Scientist: How does a nanobody grip a largely helical surface where charged side chains lie among greasy ones? Burying the greasy ones can help, but burying a charge without a partner is costly. The target is a MerR family transcriptional regulator from Nitrospirota, possibly just one domain.

Target sequence: MEDSIPKQLGPKEICGLLNLSHRQLDYWVLIGVVRPILEPHGKKVFKRFTDDDFYFLKEVKALTDEGFLVSKAAQKVRESWSKRIRQNGQEESAK

Starting nanobody: EVQLVESGGGVVQPGGSLRLSCVASRITSGISPRAWYRQTPGNQRDWLATIFSSGTAYYADSVKGRFTVSRDNAKNTVYLQMNSLRPEDTALYYCRDPFYGYWGQGTLVTVSS

Structure prediction before any mutation:
Amino acid sequence: MEDSIPKQLGPKEICGLLNLSHRQLDYWVLIGVVRPILEPHGKKVFKRFTDDDFYFLKEVKALTDEGFLVSKAAQKVRESWSKRIRQNGQEESAK
Amino acid sequence: EVQLVESGGGVVQPGGSLRLSCVASRITSGISPRAWYRQTPGNQRDWLATIFSSGTAYYADSVKGRFTVSRDNAKNTVYLQMNSLRPEDTALYYCRDPFYGYWGQGTLVTVSS
């Protein structure tokens, strides 16, 4: 809430905010850690990341900084997010 | 606004199979998780499974080994394959976009002799 992240970010913004190289981000996209929204503009395709993509990648980056392989880090973050998703939907439906 | 539409519900005998579909009107997130829930009268909706855009899926213990989620990103569609159905699987089945909180209308599955 205190730190607002834009609803849409480009690769430069992701790399700058998370201290990732463009090569690292491209690799993470290639292996499916995150799937950006692809927006064609003529012959070029722009990659768009959401604020949720940013927070997901931030958690992955934190684990890789601790020494986890990126595929394992992504698995751990998805597992954590799945637990939160489960709880949120059940609590919302109880209202 | 994103609309989620479930389909494929129906009446089936115990031990039978059904495949549910959830079509989204547009992509709402790059990581694009979708979740399946089910609900019986008088109870909250129970989580069944979550699938991420990578294809990685997580399941409730009650359905592991019987239910499988999959997705077709080109069609903005997620599937729930339900095998070895039991009478206790009788419920309204809902698809959810958990980031934006959208729910579908639900599709009814009835498992009875």

Colleague: The structures are all computed, and each change in binding is a model's estimate for that interface, not a measurement. Numbering runs sequentially along each chain, without an antibody scheme. The best design so far serves as the template.

Scientist: What does A35F do? Ala35, in CDR1, only grazes the target's Ile85.

Colleague: Computed binding drops sharply, and no reliable pose emerges. There is probably no room for a ring against that helix.

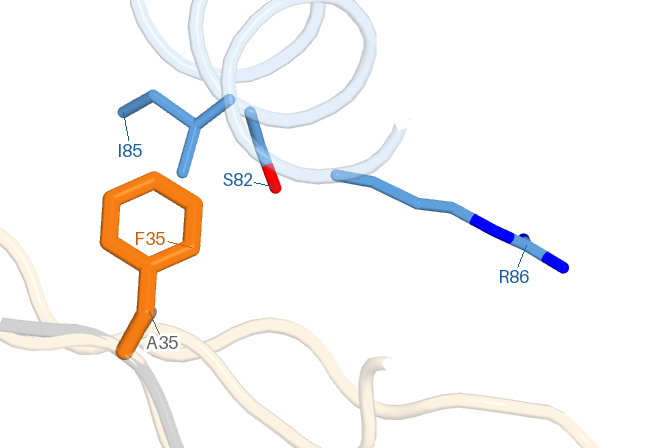
A35F overlaid on the template's pose near target Ser82, Ile85 and Arg86, with the old side chain gray, the new one orange and the target blue. Dashes in these pictures mark polar contacts in a single prediction; some don't hold up in repeat predictions, and the text doesn't count them.

Scientist: And P98G? Pro98 in CDR3 rests against target Ile85.

Colleague: It ranks better and becomes the template. Gly98 hardly reaches Ile85, so the gain may come from a freer backbone or less crowding.

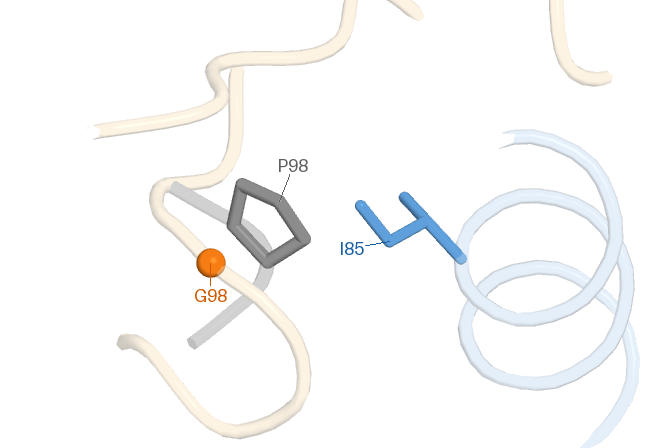
P98G beside target Ile85.

Scientist: What about S29D+A35S+Y100W? In CDR1, Ser29 lies against target Thr50 and Ala35 grazes Ile85, while CDR3's Tyr100 brushes target Asn88.

Colleague: This mutant ranks far worse. The model cannot place it with confidence, and the three replacements cannot be judged separately.

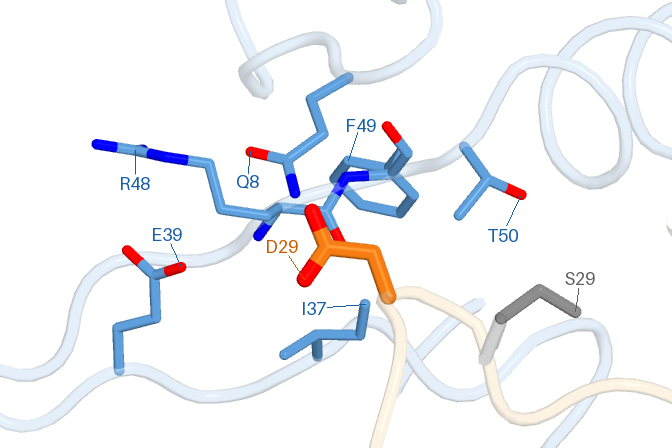
S29D overlaid on the template's pose near target Ile37, Arg48 and Thr50.

Scientist: Phe52 in CDR2 sits against target Arg78 and Trp81. How does F52V fare?

Colleague: It is predicted to impair binding severely, leaving the pose uncertain. Valine probably cannot replace the broad face a ring offers to tryptophan and arginine.

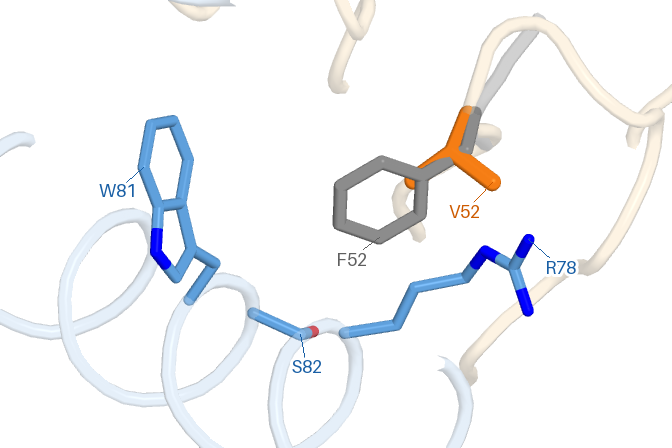
F52V overlaid on the template's pose by target Arg78, Trp81 and Ser82.

Scientist: Take Y58W+G98P+Y100I. CDR2's Tyr58 covers target Arg78, Glu79 and Ser82, while Gly98 and Tyr100 skim target Ile85 and Asn88, respectively.

Colleague: Computed binding falls steeply, with no dependable pose. Restoring proline undoes an earlier gain, but the start held a pose with it, so the other replacements probably contribute.

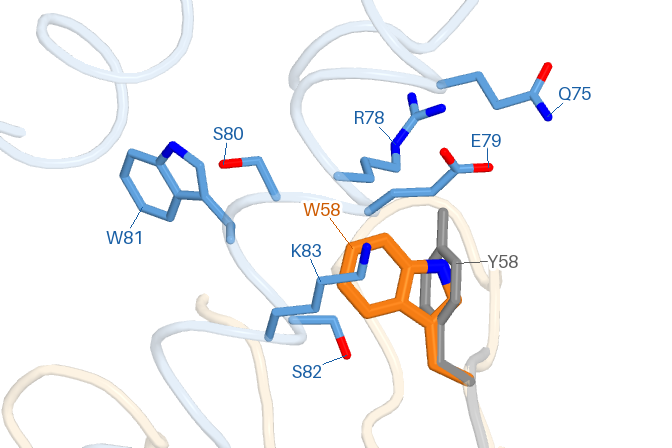
Y58W overlaid on the template's pose near target Arg78, Glu79 and Ser82.

Scientist: And R96Y? Arg96 in CDR3 hydrogen-bonds to target Asn88 and forms a salt bridge with Glu92.

Colleague: That is predicted to improve binding, so it joins Gly98 in the template. Tyr96 lies on target Ile85 and Gly89, where the absent side chain may leave a flat seat for a ring. The binder's Phe52 also gains target Phe56, though its Trp47 loses target Gln90.

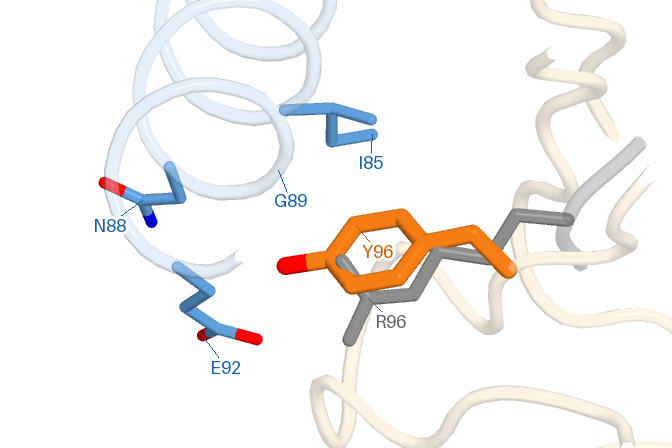
R96Y among target Ile85, Asn88, Gly89 and Glu92.

Scientist: What of I27Y+S32L+F52P? In CDR1, Ile27 grazes target Gln8 and Arg48, and Ser32 meets target Asp52. Phe52 contacts target Phe56, Arg78, Trp81 and Ser82.

Colleague: It ranks much worse and has no trustworthy pose. Losing the Phe52 ring is a plausible cause, given the valine result, but it isn't isolated here.

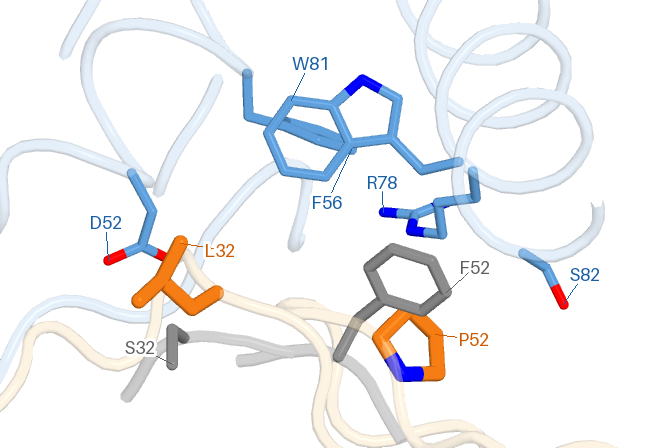
F52P and S32L overlaid on the template's pose near target Asp52, Phe56, Arg78 and Trp81.

Scientist: In this template, Tyr100 hydrogen-bonds to target Lys7 and Asp51. What happens with Y100K?

Colleague: Computed binding goes down, and the template stands. Lys100 forms salt bridges with target Asp51 and Asp52, but the binder's Asp97 now sits close to Asp52. That repulsion and the lost tyrosine bonds may outweigh the new pairing.

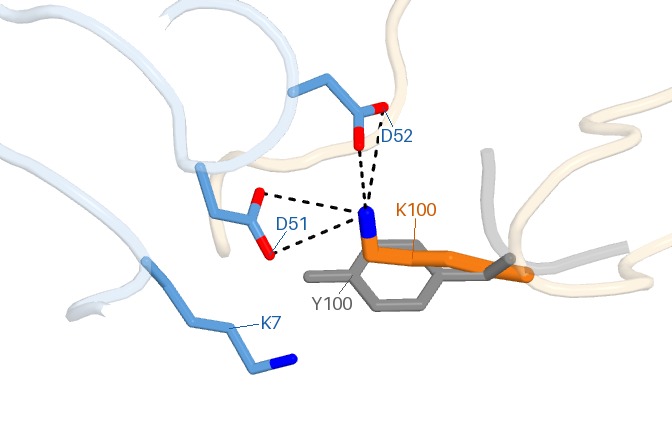
Y100K with target Lys7, Asp51 and Asp52.

Scientist: How about G98L, where glycine scarcely touches target Ile85?

Colleague: The mutant ranks far worse, and the model finds no convincing pose. With glycine also ahead of proline, this position seems short of space.

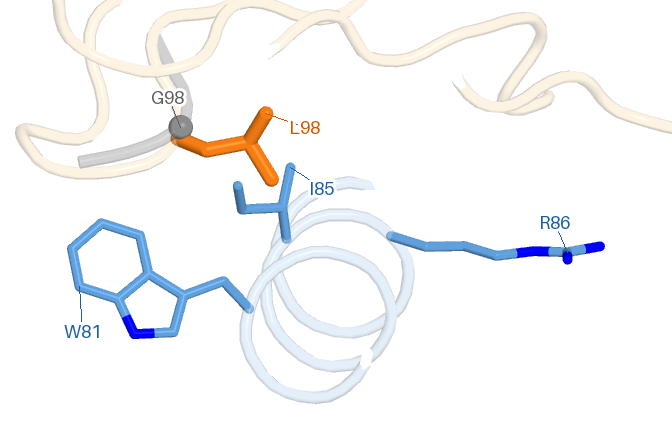
G98L overlaid on the template's pose by target Trp81, Ile85 and Arg86.

Scientist: Consider P33A+Y96R+Y100K. CDR1's Pro33 leans on target Trp81 and Ile85, Tyr96 on target Ile85 and Gly89, and Tyr100 bonds to target Lys7 and Asp51.

Colleague: Computed binding goes up, and all three enter the template. Ala33 just brushes Ile85, Arg96 regains its salt bridge to Glu92, and Lys100 pairs with Asp51 and Asp52. The binder's Ile31 shifts onto target Phe56 and makes a backbone hydrogen bond to Asp53. Removing proline may let CDR1 settle differently, but no replacement can take sole credit. Lys100 ranked worse alone, so context appears to matter.

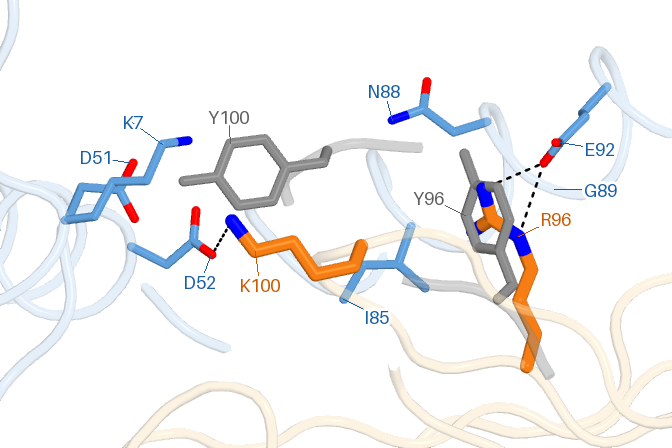
Y96R and Y100K with target Asp51, Asp52, Ile85, Gly89 and Glu92.

Scientist: Thr28 in CDR1 has only slight contact with target Thr50 and Asp52. What does T28N do?

Colleague: It is predicted to impair binding. Asn28 hydrogen-bonds to target Gln8, but the binder's Tyr58 loses its bond to the backbone of target Glu79, and its Asp97 approaches target Asp52. Those costs may exceed the local gain.

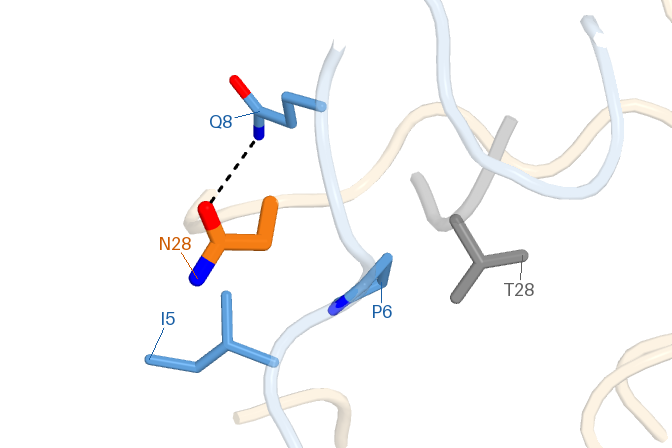
T28N near target Ile5, Pro6 and Gln8, with the template overlaid on the new pose.

Scientist: And F52L, with Phe52 now against target Arg78, Trp81 and Ser82?

Colleague: Computed binding plunges, and no pose is credible. Leucine is greasy too, so the ring's size and flatness probably matter.

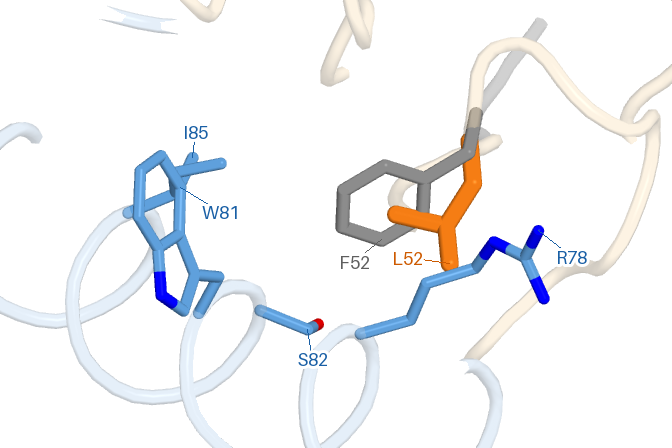
F52L overlaid on the template's pose by target Arg78, Trp81, Ser82 and Ile85.

Scientist: What about I31F+F99V+K100L? Ile31 nestles against target Val34, Asp53 and Phe56, with its backbone bond to Asp53. CDR3's Phe99 lies on target Asp52 and Trp81, and Lys100 pairs with target Asp51 and Asp52.

Colleague: That ranks much worse. Val99 keeps the same partners, but Phe31 only skims Asp52, and Leu100 has no lasting contact. Losing both the CDR1 fit and the salt bridges could explain it, though their shares are unknown.

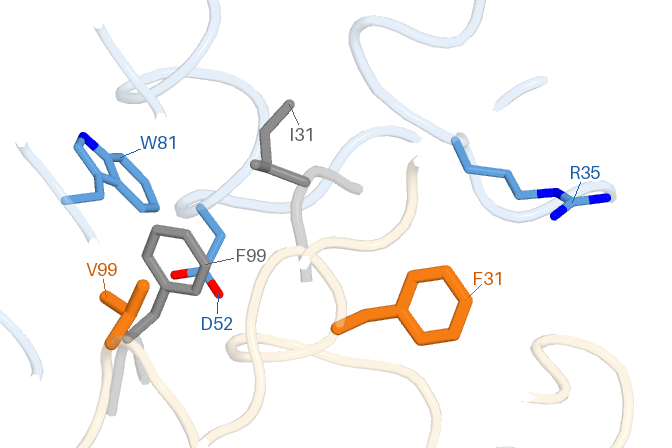
I31F and F99V near target Arg35, Asp52 and Trp81, with the template overlaid on the new pose.

Scientist: Arg96 rests on target Gly89 and pairs with Glu92. How does R96N compare?

Colleague: It is predicted to impair binding greatly. Asn96 makes no stable target contact, and the binder's Ile31 loses target Asp53 and Phe56. Arginine and tyrosine both reach the helix, whereas asparagine is probably too short.

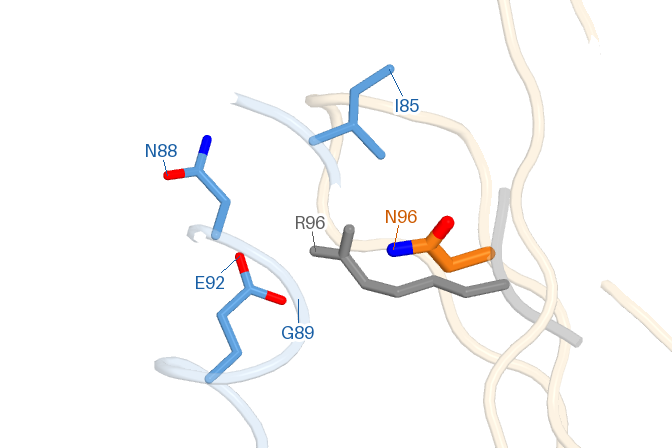
R96N near target Ile85, Asn88, Gly89 and Glu92.

Scientist: And S54R? Ser54 in CDR2 hydrogen-bonds to target Arg78.

Colleague: Computed binding goes far down. The nanobody adopts a different pose, with Arg54 bonding to the backbone of target Arg35 and pairing with Asp53. A long cation beside Arg78 may be incompatible with the earlier arrangement.

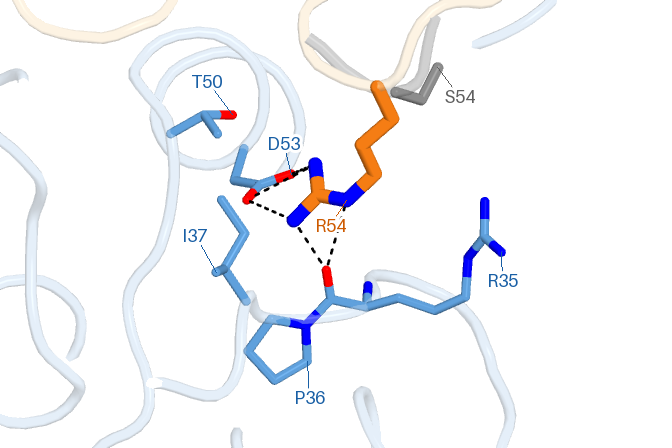
S54R near target Arg35 and Asp53, with the template overlaid on the new pose.

Scientist: What does Y58N do? Tyr58 spans target Arg78, Glu79 and Ser82 and bonds to the Glu79 backbone.

Colleague: It ranks worse. Asn58 keeps only Ser82, and the binder's Ile31 loses target Asp53 and Phe56. The smaller side chain probably covers too little of the helix.

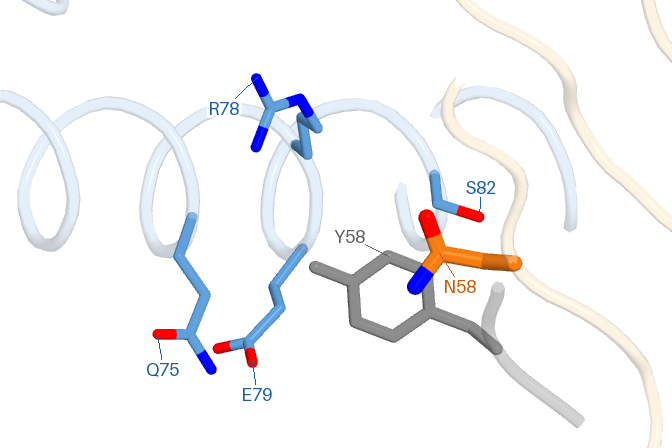
Y58N beside target Gln75, Arg78, Glu79 and Ser82.

Scientist: Which design comes out best overall?

Colleague: The one carrying P33A+P98G+Y100K relative to the start, with Arg96 restored. It ranks far better than the starting nanobody, and its interface is predicted with confidence.

Final sequence: EVQLVESGGGVVQPGGSLRLSCVASRITSGISARAWYRQTPGNQRDWLATIFSSGTAYYADSVKGRFTVSRDNAKNTVYLQMNSLRPEDTALYYCRDGFKGYWGQGTLVTVSS

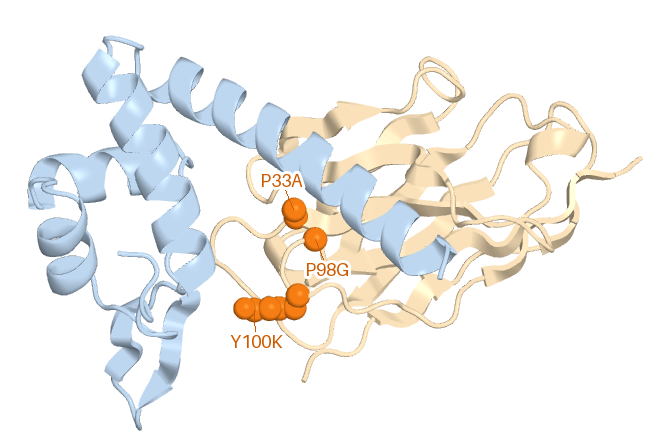
The final complex, with the target pale blue, the binder pale orange and side chains that differ from the start as orange spheres.

Scientist: So what does this target want from a binder?

Colleague: The predictions favor aromatic cover along its helix from Arg78 to Ser82, supplied by the binder's Phe52 and Tyr58, with a small polar Ser54 beside them. Farther along that helix, the binder's framework residues Tyr37, Arg45, Trp47 and Trp103 make contact, though none is varied here. Binder position 96 favors a side chain that reaches target Gly89, either arginine or tyrosine.

In the best model, the binder's Ile31 fits against target Val34 and Phe56, its Phe99 against target Trp81, and its Lys100 meets target Asp51 and Asp52, although that lysine is favored only in combination.

The predictions argue against bulk at binder positions 35 and 98 near target Ile85, against losing the ring at 52 or 58, and against arginine at 54. They also suggest keeping the binder's Asp97 away from target Asp52, and judging any new hydrogen bond or salt bridge by what it displaces.